The target was a proteinase inhibitor I42 chagasin domain-containing protein from Microbacterium, possibly a single domain of it.

Target sequence: MSSSDLPSELDLVIGERFRAPITGAGGQGYRWLATVTGDADAVDVQTVGIPPAGDPPGQGSFARELRIVGRAPGVAVIDLALTHAGGRVRERLRLTVRVR

Starting minibinder: SNEFEKLLDKLIKVYIEFVKKAGEDPEKSDGIISLKNIKKNYIKAKEKGIPGAKEIYSKYFKELKELYKELKELLAQ

A model of the two together, with the target as the first chain:
Amino acid sequence: MSSSDLPSELDLVIGERFRAPITGAGGQGYRWLATVTGDADAVDVQTVGIPPAGDPPGQGSFARELRIVGRAPGVAVIDLALTHAGGRVRERLRLTVRVR
Amino acid sequence: SNEFEKLLDKLIKVYIEFVKKAGEDPEKSDGIISLKNIKKNYIKAKEKGIPGAKEIYSKYFKELKELYKELKELLAQ
Repeated sequence: MSSSDLPSELDLVIGERFRAPITGAGGQGYRWLATVTGDADAVDVQTVGIPPAGDPPGQGSFARELRIVGRAPGVAVIDLALTHAGGRVRERLRLTVRVR
Repeated sequence: SNEFEKLLDKLIKVYIEFVKKAGEDPEKSDGIISLKNIKKNYIKAKEKGIPGAKEIYSKYFKELKELYKELKELLAQ
């Protein structure tokens, strides 16, 4: 029994942090590009690599962590696209973040 | 070899700064724990022979360099 899906909507208080694992594919040339619309100043959005703890060969790319911080009251829409240098998008995520 | 260990040392330092800037405990950071383990395993592999160390170097060096650049950019914000 498990649930690991990223929420499509998120409520934050100013200063509150949200973190979630997201796909790592840097070894295949993909990176997450973030676009924030609506009240873009309401949030800070980052992704960061997490090196693997072990060393099993062939485990692929570093895991990634999505980090969101509420900064000001408002509603922001975060679009994340896992994008290759050639422009191909492999995965999209969208979150609506309501900050109070 | 020496270049890889120097990169890991720099990377651990900047990852600690990133975690502290985010208001989090470096001792509980999966990223920092992982980097320290990679360094430990690399040194252990060097003591056992070059093939193991070369494998770890080849697997991680490029991505660790990219992570270092990423963290430096995040800290500059």

All structures and binding changes described here were computed from predicted interfaces, and none was measured.

## Trial 1

G23A/E24M/E63D/E70K underperformed the starting design by a wide margin in silico, and no reliable complex was predicted. Binder Glu24, in the loop after helix 1, had formed salt bridges with target Arg19 and Arg67. On helix 3, Glu63 had hydrogen-bonded to the backbone of target Gly27, and Glu70 had paired with target Arg64. Removing one negative charge, shortening another side chain and reversing a charge probably suited this arginine-rich surface poorly.

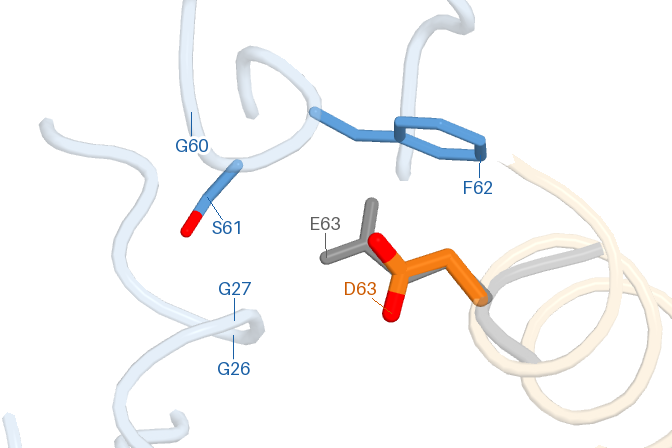
E63D overlaid on the starting pose near target Gly27, Ser61 and Phe62, with the old side chain gray, the new one orange and target residues blue. Throughout, dashed lines are the polar contacts of just the one model drawn; only those that persist from model to model count as bonds in the text.

## Trial 2

E55L/L64K also fell far below the starting design in silico, with no dependable placement on the target. Both positions lay on helix 3, where Glu55 had only grazed target Pro57 but Leu64 had rested against target Phe62. Placing a charged lysine at that hydrophobic contact seemed the likelier cause.

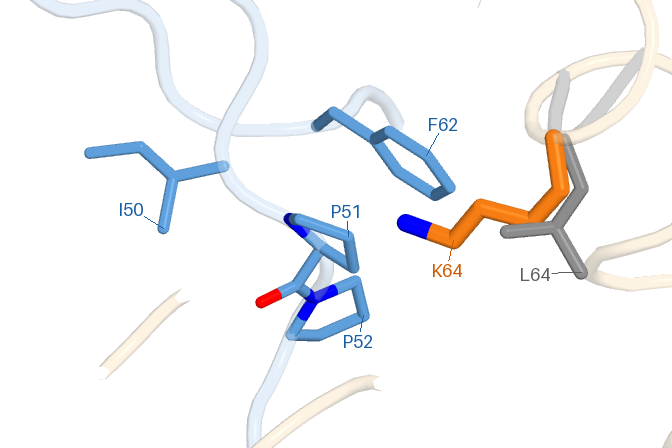
L64K overlaid on the starting pose near target Pro51, Pro52 and Phe62.

## Trial 3

L64I/L74I underperformed the starting design in silico. Binder Ile64 still met target Phe62, while Ile74, near the end of helix 3, kept target Gln46 but lost Val48. Elsewhere, binder Tyr15 exchanged its hydrogen bond to the target Gly49 backbone for packing on Pro51, and binder Glu24 lost target Arg67. Isoleucine branches closer to the backbone than leucine and may have shifted the fit, with losses that new contacts did not offset.

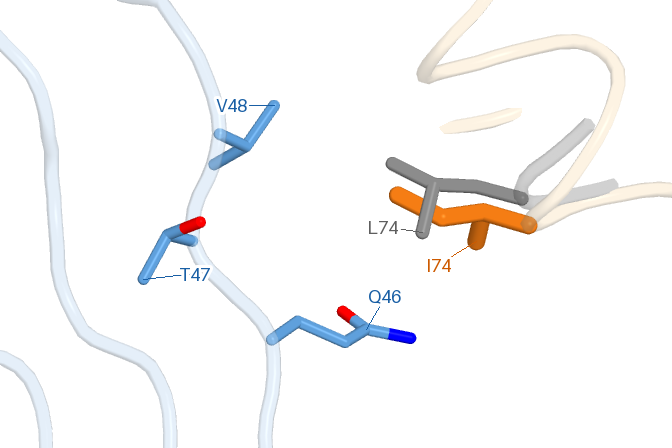
L74I beside target Gln46, Thr47 and Val48.

## Trial 4

With F18L/E24L/E63I/Q77N, the design underperformed heavily in silico and its binding mode was unresolved. Binder Phe18, on helix 1, had lain against target Val48 and Arg67, and leucine offered a smaller surface. Hydrophobic replacements for Glu24 and Glu63 could preserve neither the salt bridges of the first nor any side-chain hydrogen bonding by the second. These changes probably mattered more than the one at terminal Gln77, which had hardly reached the target.

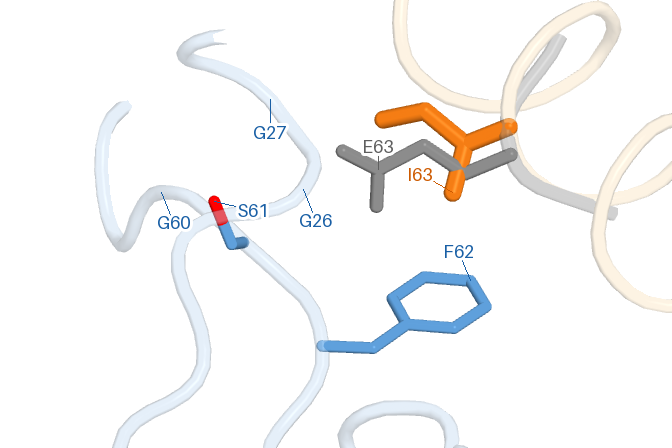
E63I overlaid on the starting pose near target Gly27, Ser61 and Phe62.

## Trial 5

E24Q/S34I underperformed severely in silico, yielding no credible pose. Glutamine retained the approximate shape of binder Glu24 but lacked the charge that paired with the target arginines. On helix 2, Ser34 had hydrogen-bonded to the backbone of target Pro51 and Ala53, and a bulkier isoleucine may have crowded that loop. Either substitution could have been responsible.

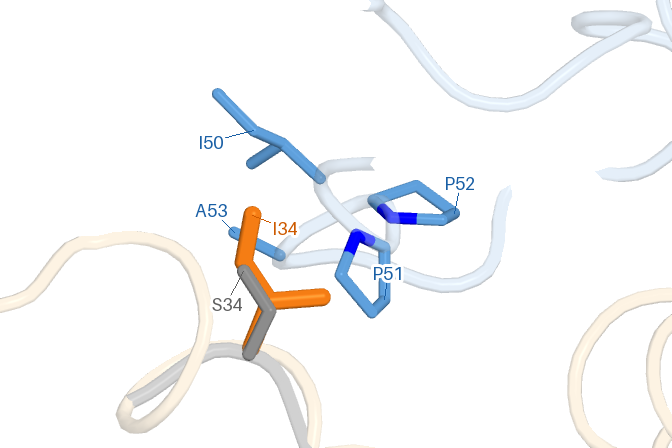
S34I overlaid on the starting pose near target Pro51, Pro52 and Ala53.

## Trial 6

The starting design far outperformed G31N/S34G/N41D/K46Q in silico, and the variant could not be placed with confidence. All these substitutions lay on helix 2. Asn31 added bulk close to target Ile50 and Pro51, Gly34 removed the serine hydroxyl, and Asp41 put a negative charge near target Asp55. Binder Lys46 had made no lasting contact. Crowding or repulsion was plausible, but the effects could not be separated.

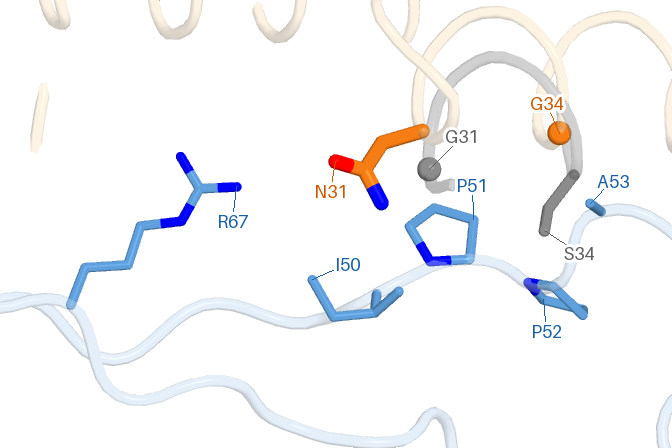
S34G and G31N beside target Ile50, Pro51, Pro52 and Ala53.

## Trial 7

E24D/L35F underperformed by a large margin in silico, leaving the complex undefined. Aspartate preserved the charge of binder Glu24 but was shorter by a methylene group, perhaps too short to bridge target Arg19 and Arg67. Binder Leu35, on helix 2, had contacted target Pro51, where a phenylalanine ring may not have fitted.

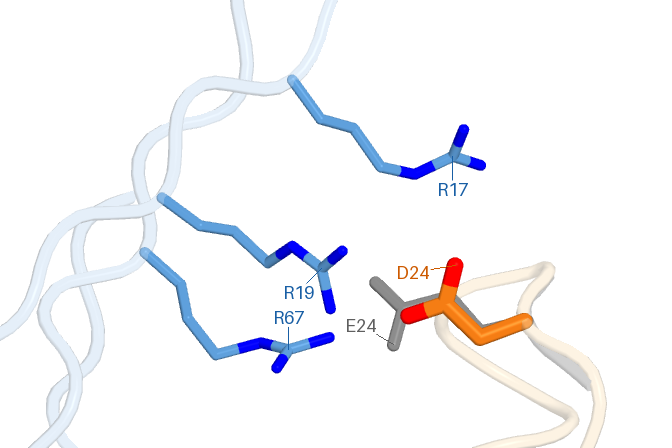
E24D overlaid on the starting pose near target Arg17, Arg19 and Arg67.

## Trial 8

For E24I/P26V/N41D/L75A, the in silico result was again far below the starting design, without a trustworthy pose. Binder Pro26 and Leu75 had no persistent target contacts. The more likely liabilities were Ile24, which could not form salt bridges, and Asp41, which again brought like charge toward target Asp55.

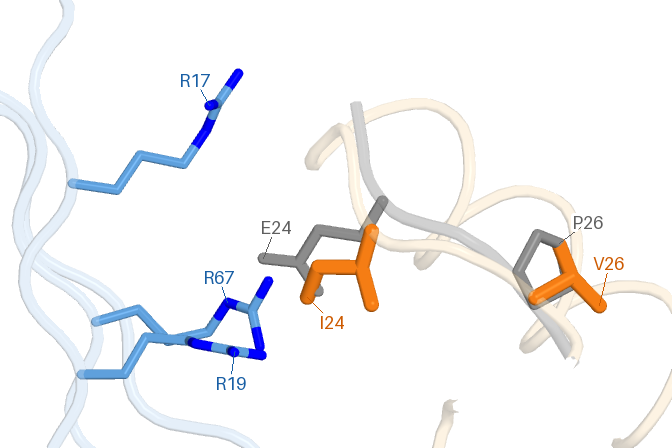
E24I and P26V overlaid on the starting pose near target Arg17, Arg19 and Arg67.

## Trial 9

P26V/L35A outperformed the starting design in silico and became the current lead. Loop position 26 of the binder stayed clear of the target, and Ala35 only brushed target Pro51, where leucine had packed. A new salt bridge joined binder Glu73 to target Arg31. The smaller side chain may have let the binder settle differently, though the local contacts did not explain the gain. The result also suggested that P26V had not been the main problem in trial 8.

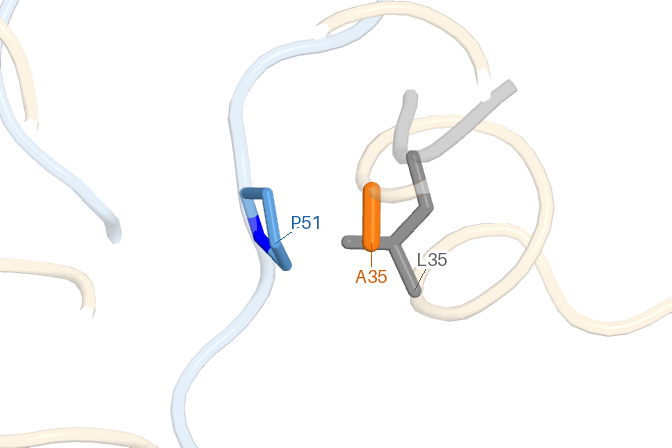
L35A beside target Pro51.

## Trial 10

E24D/E63F/E66D/E73P greatly underperformed the current lead in silico, and no reliable pose emerged. In the lead, binder Glu24 paired with target Arg17, Arg19 and Arg67, Glu66 with target Arg64, and Glu73 with target Arg31, while Glu63 bonded to the target Gly27 backbone. Shortening or removing these acidic side chains probably disrupted the charge pairing, and proline may also have distorted helix 3.

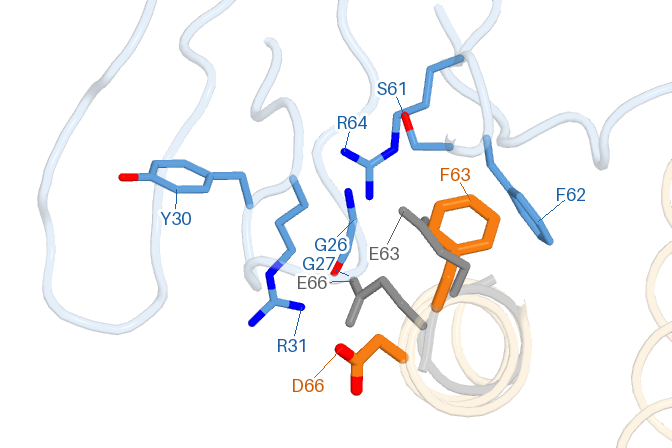
E63F and E66D overlaid on the lead's pose near target Gly26, Gly27, Phe62 and Arg64.

## Trial 11

F18Q/E24F/K40R/L67R likewise underperformed by far in silico, with no convincing complex. Binder Leu67, on helix 3, had nestled against target Gly49, Pro51 and Phe62, a nonpolar patch probably ill suited to arginine. The variant also gave up the Phe18 ring and the Glu24 charge. K40R was the mildest change, keeping a positive charge where binder Lys40 had paired with target Asp55.

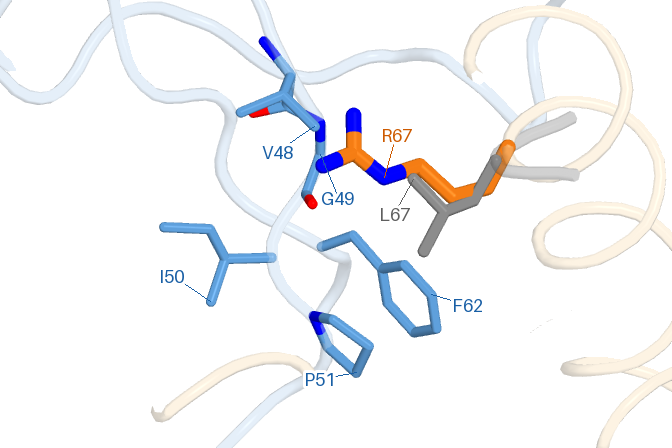
L67R overlaid on the lead's pose near target Gly49, Pro51 and Phe62.

## Trial 12

S34G/I50K outperformed the current lead in silico and replaced it. Binder Gly34 lost the serine's hydrogen bonds to the backbone of target Pro51 and Pro52, and position 50 on helix 3 remained out of contact. However, binder Asn37 now met target Ala53, Ile38 reached target Phe62, and Lys59 bonded to the target Pro56 backbone. Target Arg31 lost both its salt bridge to binder Glu73 and its unfavorable proximity to binder Lys69.

Removing the side chain at position 34 may have let helix 2 lie closer to the target loop. Its appearance in trial 6 suggested that any benefit depended on the accompanying residues.

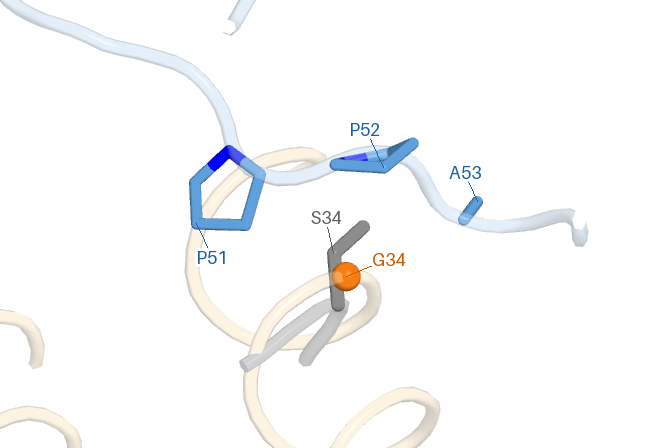
S34G beside target Pro51, Pro52 and Ala53.

## Trial 13

The current lead outperformed Y60L/L64K by a wide margin in silico, and the variant's pose was indeterminate. Binder Tyr60 had covered target Pro52 and Phe62, with Leu64 touching the same phenylalanine one helical turn later. Losing the aromatic ring and adding a charge probably dismantled this hydrophobic cluster, consistent with trial 2.

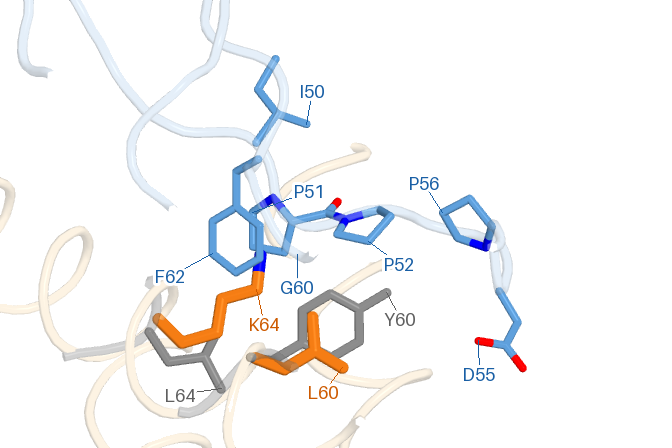
Y60L and L64K overlaid on the lead's pose near target Pro51, Pro52 and Phe62.

## Trial 14

D30S/N41Q/E55K/L74I outperformed the current lead in silico and was carried forward. Binder Gln41, longer than the asparagine it replaced, formed a hydrogen bond to the target Gly54 backbone. Binder Asn37 gained bonds to the backbone of target Pro52 and Gly54, and Lys59 paired with target Asp55. Ser30 remained marginal and Lys55 made no steady contact, although both changes made the binder less negative, which may have suited the approach to Asp55.

These gains apparently outweighed the loss of hydrogen bonds from binder Glu63 and Glu70 to target Gly27 and Gly49, respectively. Ile74 again lost target Val48, as in trial 3, so its own value remained uncertain.

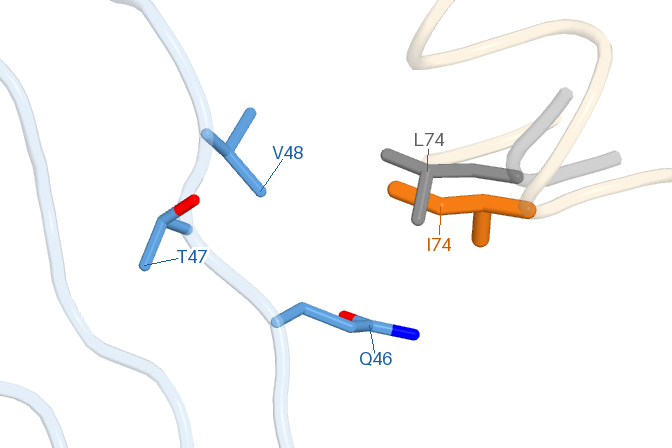
L74I beside target Gln46, Thr47 and Val48.

## Trial 15

E63V/L64F underperformed the current lead substantially in silico. Binder Val63 touched target Gly60 and Phe62 but lacked the glutamate's salt bridge to Arg64 and hydrogen bond to the Phe62 backbone. Binder Phe64 added a contact with target Pro51, yet Asn37 lost its bonds to target Pro52 and Gly54, and Ile38 lost target Phe62. The larger ring may have pushed helix 2 away, and the added packing did not appear to compensate.

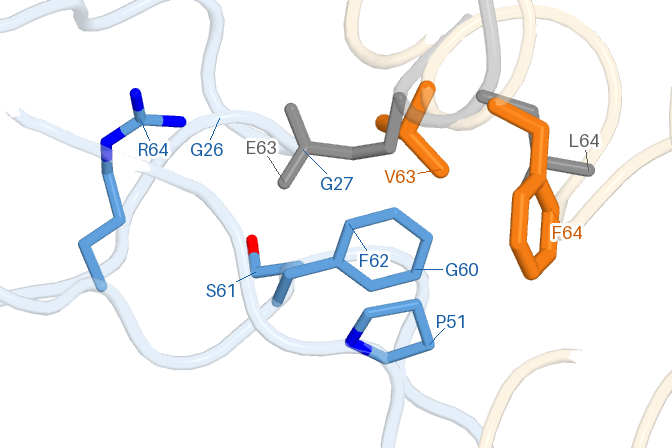
E63V and L64F beside target Pro51, Gly60, Phe62 and Arg64.

## Trial 16

Y15R/F18H fell far short of the current lead in silico. On helix 1, Arg15 preserved the tyrosine's hydrogen bond to the target Gly49 backbone but brought positive charge close to target Arg67. His18 lost target Val48 and scarcely reached Arg67, and the salt bridge from binder Glu24 to that arginine disappeared. Repulsion and poorer packing around Arg67 probably both contributed.

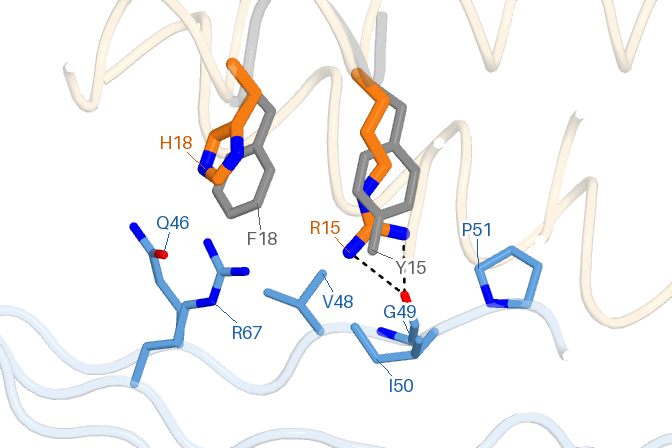
Y15R and F18H beside target Val48, Gly49 and Arg67.

## Final design and target preferences

The best design came from trial 14 and carried P26V/D30S/S34G/L35A/N41Q/I50K/E55K/L74I. It far outperformed the starting design in silico, and its interface was predicted with confidence.

Final sequence: SNEFEKLLDKLIKVYIEFVKKAGEDVEKSSGIIGAKNIKKQYIKAKEKGKPGAKKIYSKYFKELKELYKELKEILAQ

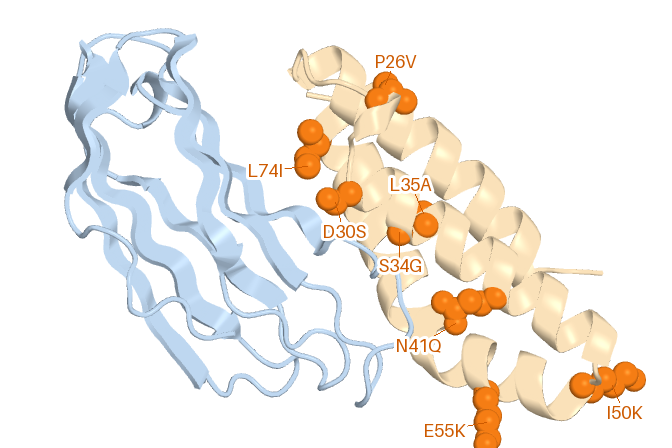
The final complex, with the target pale blue, the binder pale orange and side chains that differ from the start as orange spheres.

Because every trial combined substitutions, the preferences at individual positions were inferred. The predictions favored long acidic side chains facing the target's arginines: binder Glu24 against Arg17, Arg19 and Arg67, Glu63 and Glu70 against Arg64, and Glu66 against Arg31. Every variant that replaced Glu24 or Glu63, even with aspartate, underperformed by a wide margin.

They also favored a hydrophobic cluster of binder Ile38, Tyr60, Leu64 and Leu67 around target Phe62 and the nearby Pro51 and Pro52. On helix 1, aromatic residues were preferred, with Tyr15 bonding to the target Gly49 backbone and Phe18 covering target Val48 and Arg67. Along the target loop from Pro51 to Pro56, the favored arrangement had small residues at binder positions 34 and 35, the amides Asn37 and Gln41 bonding to exposed backbone, and Lys59 pairing with target Asp55.

The predictions disfavored charge within the hydrophobic cluster, other shapes at binder position 64, added bulk at positions 31, 34 and 35, an acid at position 41, and positive charge beside the target's arginines.